The target is TAGGR_1380, a bacterial protein of the UPF0102 family, and the binder is a nanobody.

Target sequence: MGRIDTGKEGEKLAIDYLLARGYKILEKNFRTNFGEIDIIAKHGKYIVIIEVKRRISENFGSPEIAVNQRKQEKLKKLALYYLCKLGKDYPVRFDVIAIKDKQIVHIENAFY

Starting nanobody, numbered sequentially along the chain: QVQLVESGGGLVQAGDSLRLSCAASGRTESIFIMGWFRQAPGKERERVASIYWRSGRTDYADSVKGRFTISRDNAKRTLYLQMNTLKPEDTAVYYCAAVAYNFRLYWGQGTQVTVSS

Co-folded model of the target and the binder:
């Protein structure tokens, strides 16, 4: 088994994982001039902001899976912008999908 | 809590200009972004323009680019929408909205804009 370009394949794996679990993908690589959200999805009543962590070099549960405070603040601002763009009052959830060699760990409510 | 009150709507003719105001009160320091939305009869509410409250960066719907200008006066806690070259399809109830840092979305009651041909 050879290694494959994990950038686009990691995002594809995350999207396939989410679709199989009843998520609706709203945006991929949602970008503004101050940052990017990897995936925005809808699941039940939630708008779900998803950070995809690729090329994890340690076991799941390592510091590599955590989203640092600066990135958390950036993602929150991007989510606020997205809510304004939608003009609808949805609750928002922040998740992490971590990928190591095509294995996925999905952490719901990774931060608040 | 944030309270929003729109004003400035009315009946105008195609080609006219109109300026909407939205007075914000309450915990306005909590506002991250504000916007103008509109809802025509039988249609869903749509975003017209938005402005980041602190930086003043703006975004516009394609249908109003070049005709409408969103602005704000932080000292007066007021959002504005200057609407130039009005068309009958701009007829709608216009709503002011604010998204706060706590992810709460606040709305005004709306102000009617009617553009006759």
């Amino acid at each position: 088994m050879g290694r494959i370009d994990t950038g686009k394949e990691g995002e594809k794996l995350a999207i396939d994982y989410l679709l199989a679990r009843g998520y609706k993908i709203l945006e991929k690589n949602f970008r503004t001039n101050f940052g990017e959200i990897d995936i925005i999805a809808k699941h039940g009543k939630y708008i779900v902001i998803i950070e995809v962590k690729r090329r994890i070099s340690e076991n799941f549960g390592s510091p590599e899976i955590a989203v640092n405070q600066r990135k958390q603040e950036k993602l929150k601002k991007l989510a606020l912008y997205y809510l304004c763009k939608l003009g609808k009052d949805y609750p928002v959830r922040f998740d992490v999908i971590a990928i190591k060699d095509k294995q996925i760990v999905h952490i719901e409510n990774a931060f608040y | 809590q944030v309270q929003l009150v729109e004003s400035g709507g009315g009946l105008v003719q195609a080609g006219d200009s109109l300026r909407l105001s939205c007075a914000a009160s309450g915990r306005t320091e909590s506002i991250f972004i504000m916007g103008w939305f509109r809802q025509a009869p039988g249609k869903e509410r749509e975003r017209v323009a938005s402005i980041y409250w602190r930086s003043g960066r703006t975004d516009y719907a394609d249908s109003v680019k070049g005709r409408f200008t969103i602005s704000r006066d932080n000292a007066k806690r007021t959002l504005y929408l200057q609407m130039n070259t009005l068309k009958p399809e701009d007829t709608a109830v216009y709503y002011c909205a604010a998204v706060a840092y706590n992810f709460r979305l606040y709305w005004g009651q709306g102000t009617q804009v009617t553009v006759s041909s």

The site on the target centres on a helical stretch that includes Lys76, Lys77, Ala79, Leu80, Tyr81, Leu83, Cys84 and Lys85. Beside it lie strand residues Val92 and Phe94, a loop carrying Gly87, Lys88 and Asp89, and another carrying Asn33 and Phe34.

All structures and effects described here come from calculation, with no experiment behind them. Each variant mutates the incumbent, the best nanobody so far, and is compared with it.

What does Ser50→Tyr do in CDR2? It is predicted to be very harmful. The serine only grazes the target's Tyr81 and Cys84, and with tyrosine no reliable binding pose emerges. There may be too little room here for a ring.

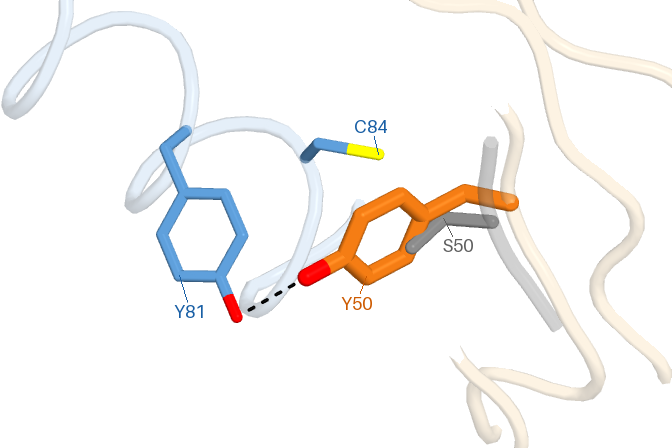
Ser50→Tyr is shown by the target's Tyr81 and Cys84, with the old side chain gray, the new one orange and target residues blue. Dashes in these pictures mark polar contacts in a single prediction; the text goes by what most predictions agree on, which may be fewer bonds.

How does Leu105→Ser fare in CDR3? The calculation strongly disfavors it. Leucine lies against the target's Gly87, Lys88 and Asp89, whereas serine makes a hydrogen bond to Asp89. That bond apparently cannot make up for the lost nonpolar cover over the loop.

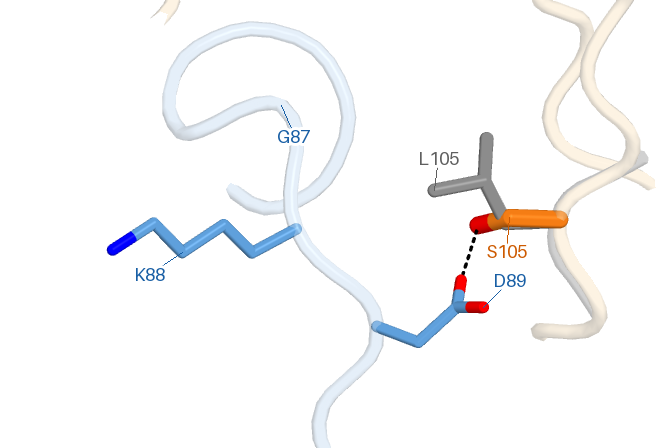
Leu105→Ser is shown with the target's Gly87, Lys88 and Asp89.

What comes of Val99→Phe + Tyr101→Ile, both in CDR3? The variant underperforms badly in silico. Valine rests on the target's Leu80 and Cys84, while phenylalanine meets Leu83 and Cys84. Position 101 only brushes Leu80 with either side chain. The binder's Leu105 also loses its packing on Gly87 and Lys88, suggesting that CDR3 is displaced, though neither mutation can be blamed alone.

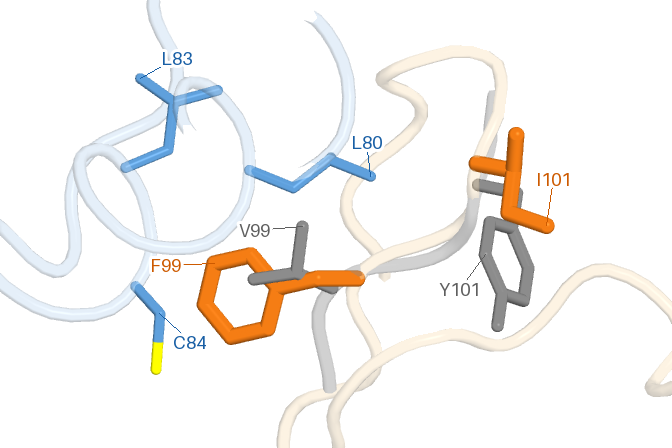
Val99→Phe + Tyr101→Ile is shown with the target's Leu80, Leu83 and Cys84.

Does Arg57→Lys in CDR2 make a difference? It is predicted to be harmless, with no clear gain. Both long, positive side chains lean on the target's Asn33, so arginine's guanidinium group seems dispensable. The starting design remains the incumbent.

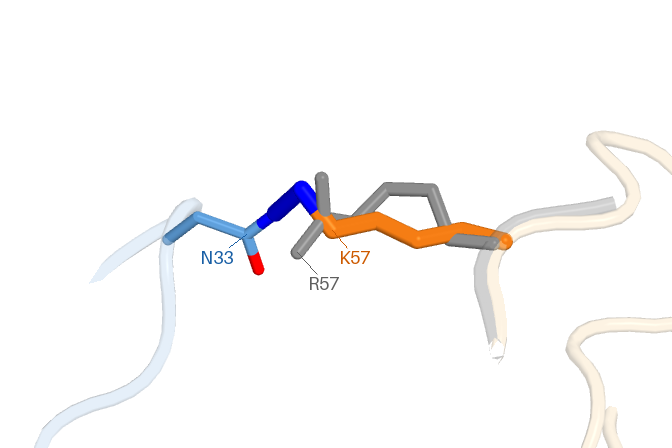
Arg57→Lys is shown with the target's Asn33.

What is the effect of Ser50→Phe + Phe103→Leu? The pair is expected to reduce affinity sharply, and it yields no trustworthy pose. In the incumbent, Phe103 of CDR3 nestles among the target's Lys76, Ala79, Leu80, Leu83, Val92 and Phe94, a largely hydrophobic pocket between helix and strand. Leucine may underfill it, but a ring at position 50, where serine barely meets the target, could be damaging enough by itself.

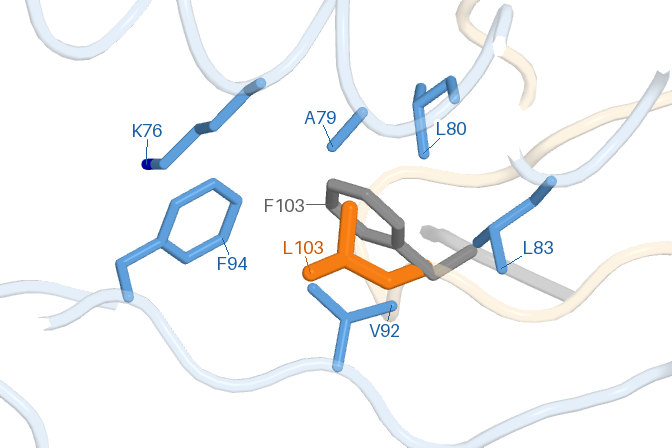
Phe103→Leu is shown with the target's Lys76, Ala79, Leu80, Leu83, Val92 and Phe94.

How about Tyr101→Ala + Leu105→Val? The calculation disfavors this variant heavily and cannot place it with confidence. Tyrosine had only slight contact with the target's Leu80, while leucine covered the loop from Gly87 to Asp89. Valine may be too short for that job, or the tyrosine may help shape CDR3.

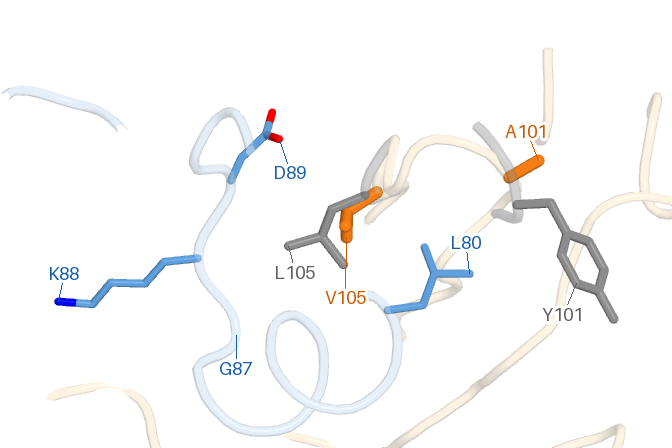
Tyr101→Ala + Leu105→Val is laid onto the earlier design's pose, with the target's Leu80, Gly87, Lys88 and Asp89.

Where does Ser50→Leu + Leu105→Gln lead? It falls far behind the incumbent in silico, with no dependable pose. The variant adds bulk near the target's Tyr81 and Cys84 and puts a polar amide where leucine lay on the Gly87 loop. Either change could be responsible.

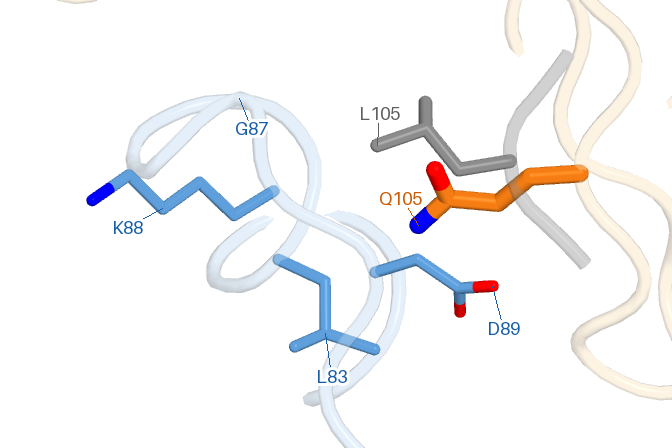
Leu105→Gln is shown with the target's Leu83, Gly87, Lys88 and Asp89.

What happens with Ser50→Gly? This mutation is predicted to be severely harmful, and the docking becomes uncertain. Serine's faint contacts with the target's Tyr81 and Cys84 do not explain so large a loss. Since both removing and enlarging the side chain fare poorly, serine may support the nanobody's local structure in a way that crowding or extra flexibility upsets.

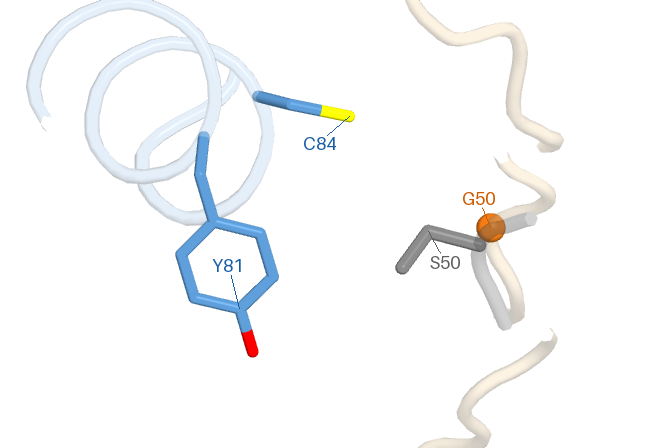
Ser50→Gly is shown with the target's Tyr81 and Cys84.

What does Arg57→Met change? The calculation rates it about level with the incumbent, which stays. Arginine's contact with the target's Asn33 gives way to methionine packing on the neighbouring Phe34. A positive charge appears unnecessary here, and the new hydrophobic contact brings no evident advantage.

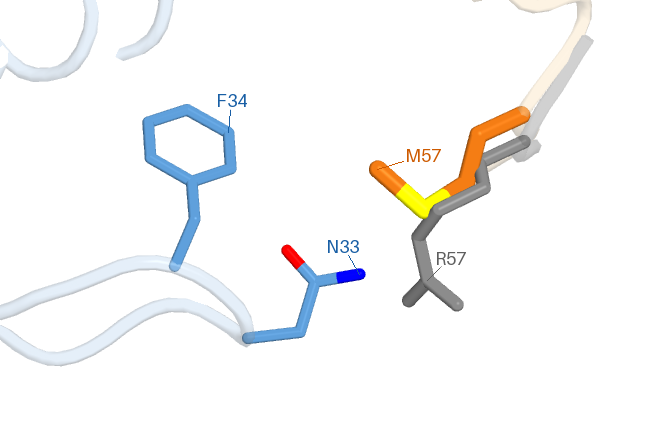
Arg57→Met is shown with the target's Asn33 and Phe34.

How does the nanobody respond to Phe103→Gly? A large drop in affinity is expected, and no convincing pose remains. Glycine has nothing to put into the pocket around the target's Leu80, Val92 and Phe94, and it may also loosen CDR3. As a lone mutation, it supports the idea that the ring anchors the interface.

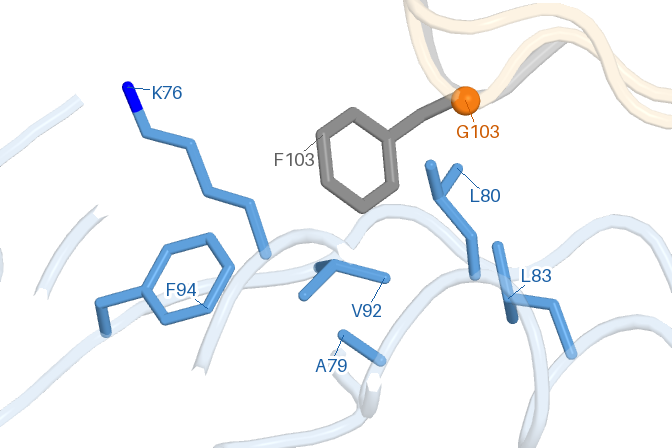
Phe103→Gly is laid onto the earlier design's pose, with the target's Lys76, Ala79, Leu80, Leu83, Val92 and Phe94.

What follows from Val99→Leu? It underperforms by a wide margin in silico, without a credible pose. Valine sits against the target's Leu80 and Cys84. Leucine is also hydrophobic, but it is longer and branches farther from the backbone, so the result suggests a close fit that demands a compact shape.

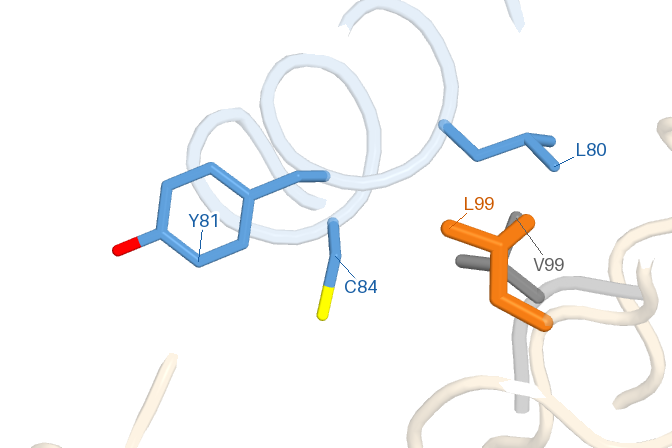
Val99→Leu is shown with the target's Leu80, Tyr81 and Cys84.

How is Ile33→Phe received in CDR1? It is strongly disfavored by the calculation, which finds no secure placement. Isoleucine packs against the target's Tyr81 and Cys84, and a broad, rigid ring probably cannot fit the same space on the helix.

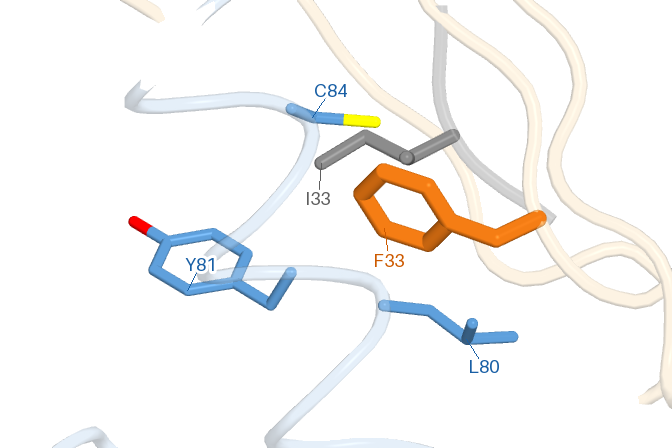
Ile33→Phe is shown with the target's Leu80, Tyr81 and Cys84.

What about Ile33→Leu + Phe103→Val? The combination is predicted to be very harmful and leaves the pose unresolved. Leucine changes the branching of the side chain facing the target's Tyr81 and Cys84, while valine offers the Val92 and Phe94 pocket much less than a ring. Underfilling is a plausible cause, but the two effects cannot be separated.

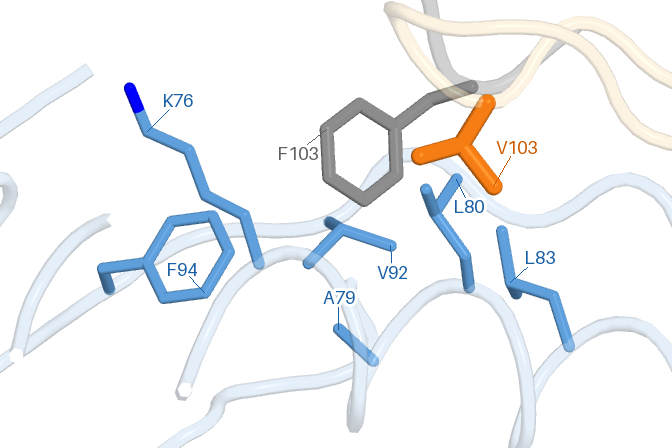
Phe103→Val is laid onto the earlier design's pose, with the target's Lys76, Ala79, Leu80, Leu83, Val92 and Phe94.

What does Leu105→Met do? It is expected to enhance affinity, and this variant becomes the incumbent. Methionine packs on the target's Gly87, Lys88 and Asp89 just as leucine does, so the contacts alone do not explain the gain. Its longer, flexible side chain may follow the loop more closely while keeping the nonpolar cover that serine lacks.

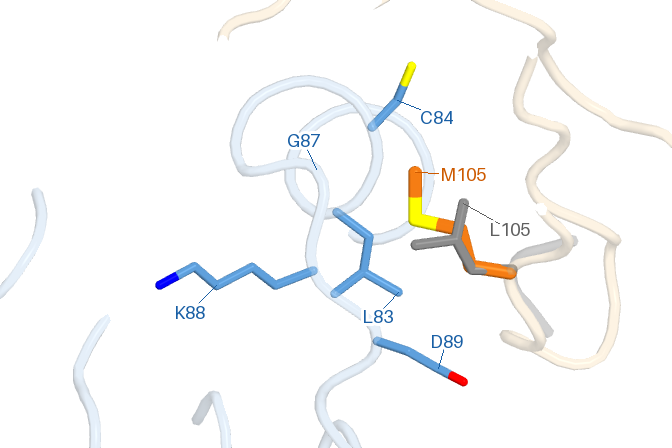
Leu105→Met is shown with the target's Leu83, Cys84, Gly87, Lys88 and Asp89.

How does Tyr52→Ile + Arg57→Ser in CDR2 compare? It outperforms the incumbent in silico and takes its place, carrying Met105 along. Isoleucine keeps tyrosine's packing on the target's Phe34 and Tyr81, and serine forms a hydrogen bond to Asn33 where arginine merely rested against it. Elsewhere, the binder's Phe32 gains contact with Tyr81, while its Arg47 loses a hydrogen bond to that residue. The smaller side chains may let the nanobody settle more snugly, but the credit belongs to the pair.

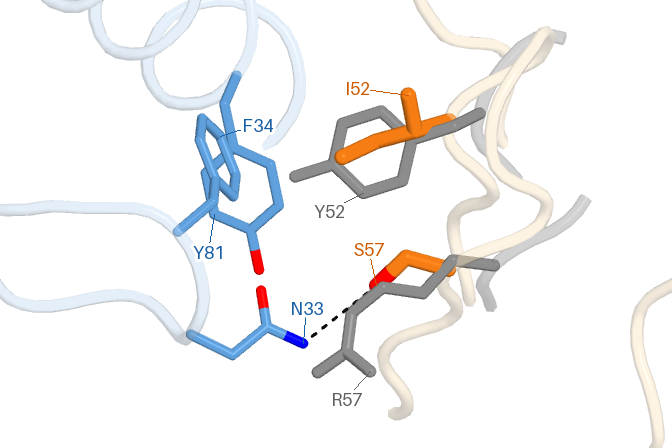
Tyr52→Ile + Arg57→Ser is shown with the target's Asn33, Phe34 and Tyr81.

What is the result of Phe103→Tyr? It is predicted to be harmless but no real help, so Phe103 is kept. Tyrosine retains the target's Leu80, Val92 and Phe94, gives up Lys76 and Ala79, and picks up Leu83, which phenylalanine no longer touches in this incumbent. The binder's Tyr101 also comes to rest on Leu80. The pocket seems to accept an added hydroxyl when the ring is preserved.

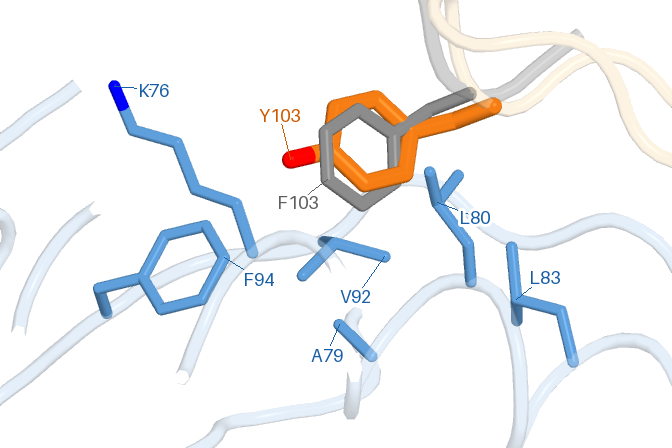
Phe103→Tyr is shown with the target's Lys76, Ala79, Leu80, Leu83, Val92 and Phe94.

What comes of Phe32→Leu + Phe103→Leu? The calculation strongly disfavors it and gives no reliable pose. In the incumbent, Phe32 of CDR1 lies across the target's Lys77, Leu80 and Tyr81, while Phe103 occupies the pocket on the other side of Leu80. Losing both rings probably removes too much packing surface, although the share of each is unknown.

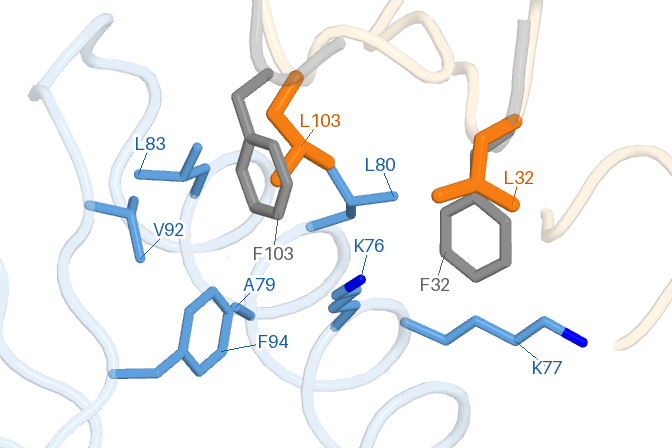
Phe32→Leu + Phe103→Leu is laid onto the earlier design's pose, with the target's Lys76, Lys77, Ala79, Leu80, Leu83, Val92 and Phe94.

The best design overall carries Tyr52→Ile + Arg57→Ser + Leu105→Met. It far outperforms the starting nanobody in silico, and its interface is modelled with confidence.

Final sequence: QVQLVESGGGLVQAGDSLRLSCAASGRTESIFIMGWFRQAPGKERERVASIIWRSGSTDYADSVKGRFTISRDNAKRTLYLQMNTLKPEDTAVYYCAAVAYNFRMYWGQGTQVTVSS

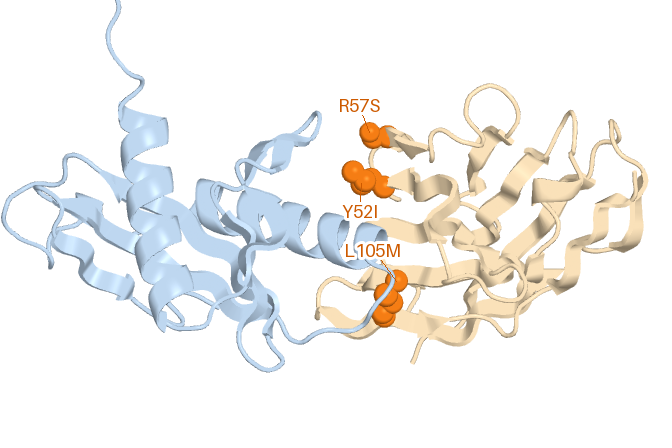
The whole final complex is shown with the target pale blue, the binder pale orange and the side chains that differ from the start as orange spheres.

So what does this target want from a binder? The predictions favor close hydrophobic packing around its helix. That means an aromatic ring at binder position 103, phenylalanine or tyrosine, in the pocket by the target's Leu80, Val92 and Phe94, with the binder's Ile33 and Val99 fitted against Cys84 and its neighbours. Phe32 also lies on the helix, though it is never tested alone. Over the target's loop from Gly87 to Asp89, a long nonpolar side chain at 105 is favored, methionine above leucine.

In CDR2, the predictions favor keeping Ser50 and pairing Ile52 with Ser57 against the target's Asn33, Phe34 and Tyr81, although position 57 also tolerates lysine or methionine. The unmutated Phe37 and Trp107 of the framework pack by the target's Gly87, and the binder's Asp59 hydrogen-bonds to Tyr81. The binder's Arg47 sits near the like-charged Lys85 of the target, a possible cost that no variant tests.

The changes the predictions advise against are removing the ring at 103, enlarging the side chains at 33 or 99, replacing Ser50 with glycine or a bulky residue, and trading the packing at 105 for a small polar contact.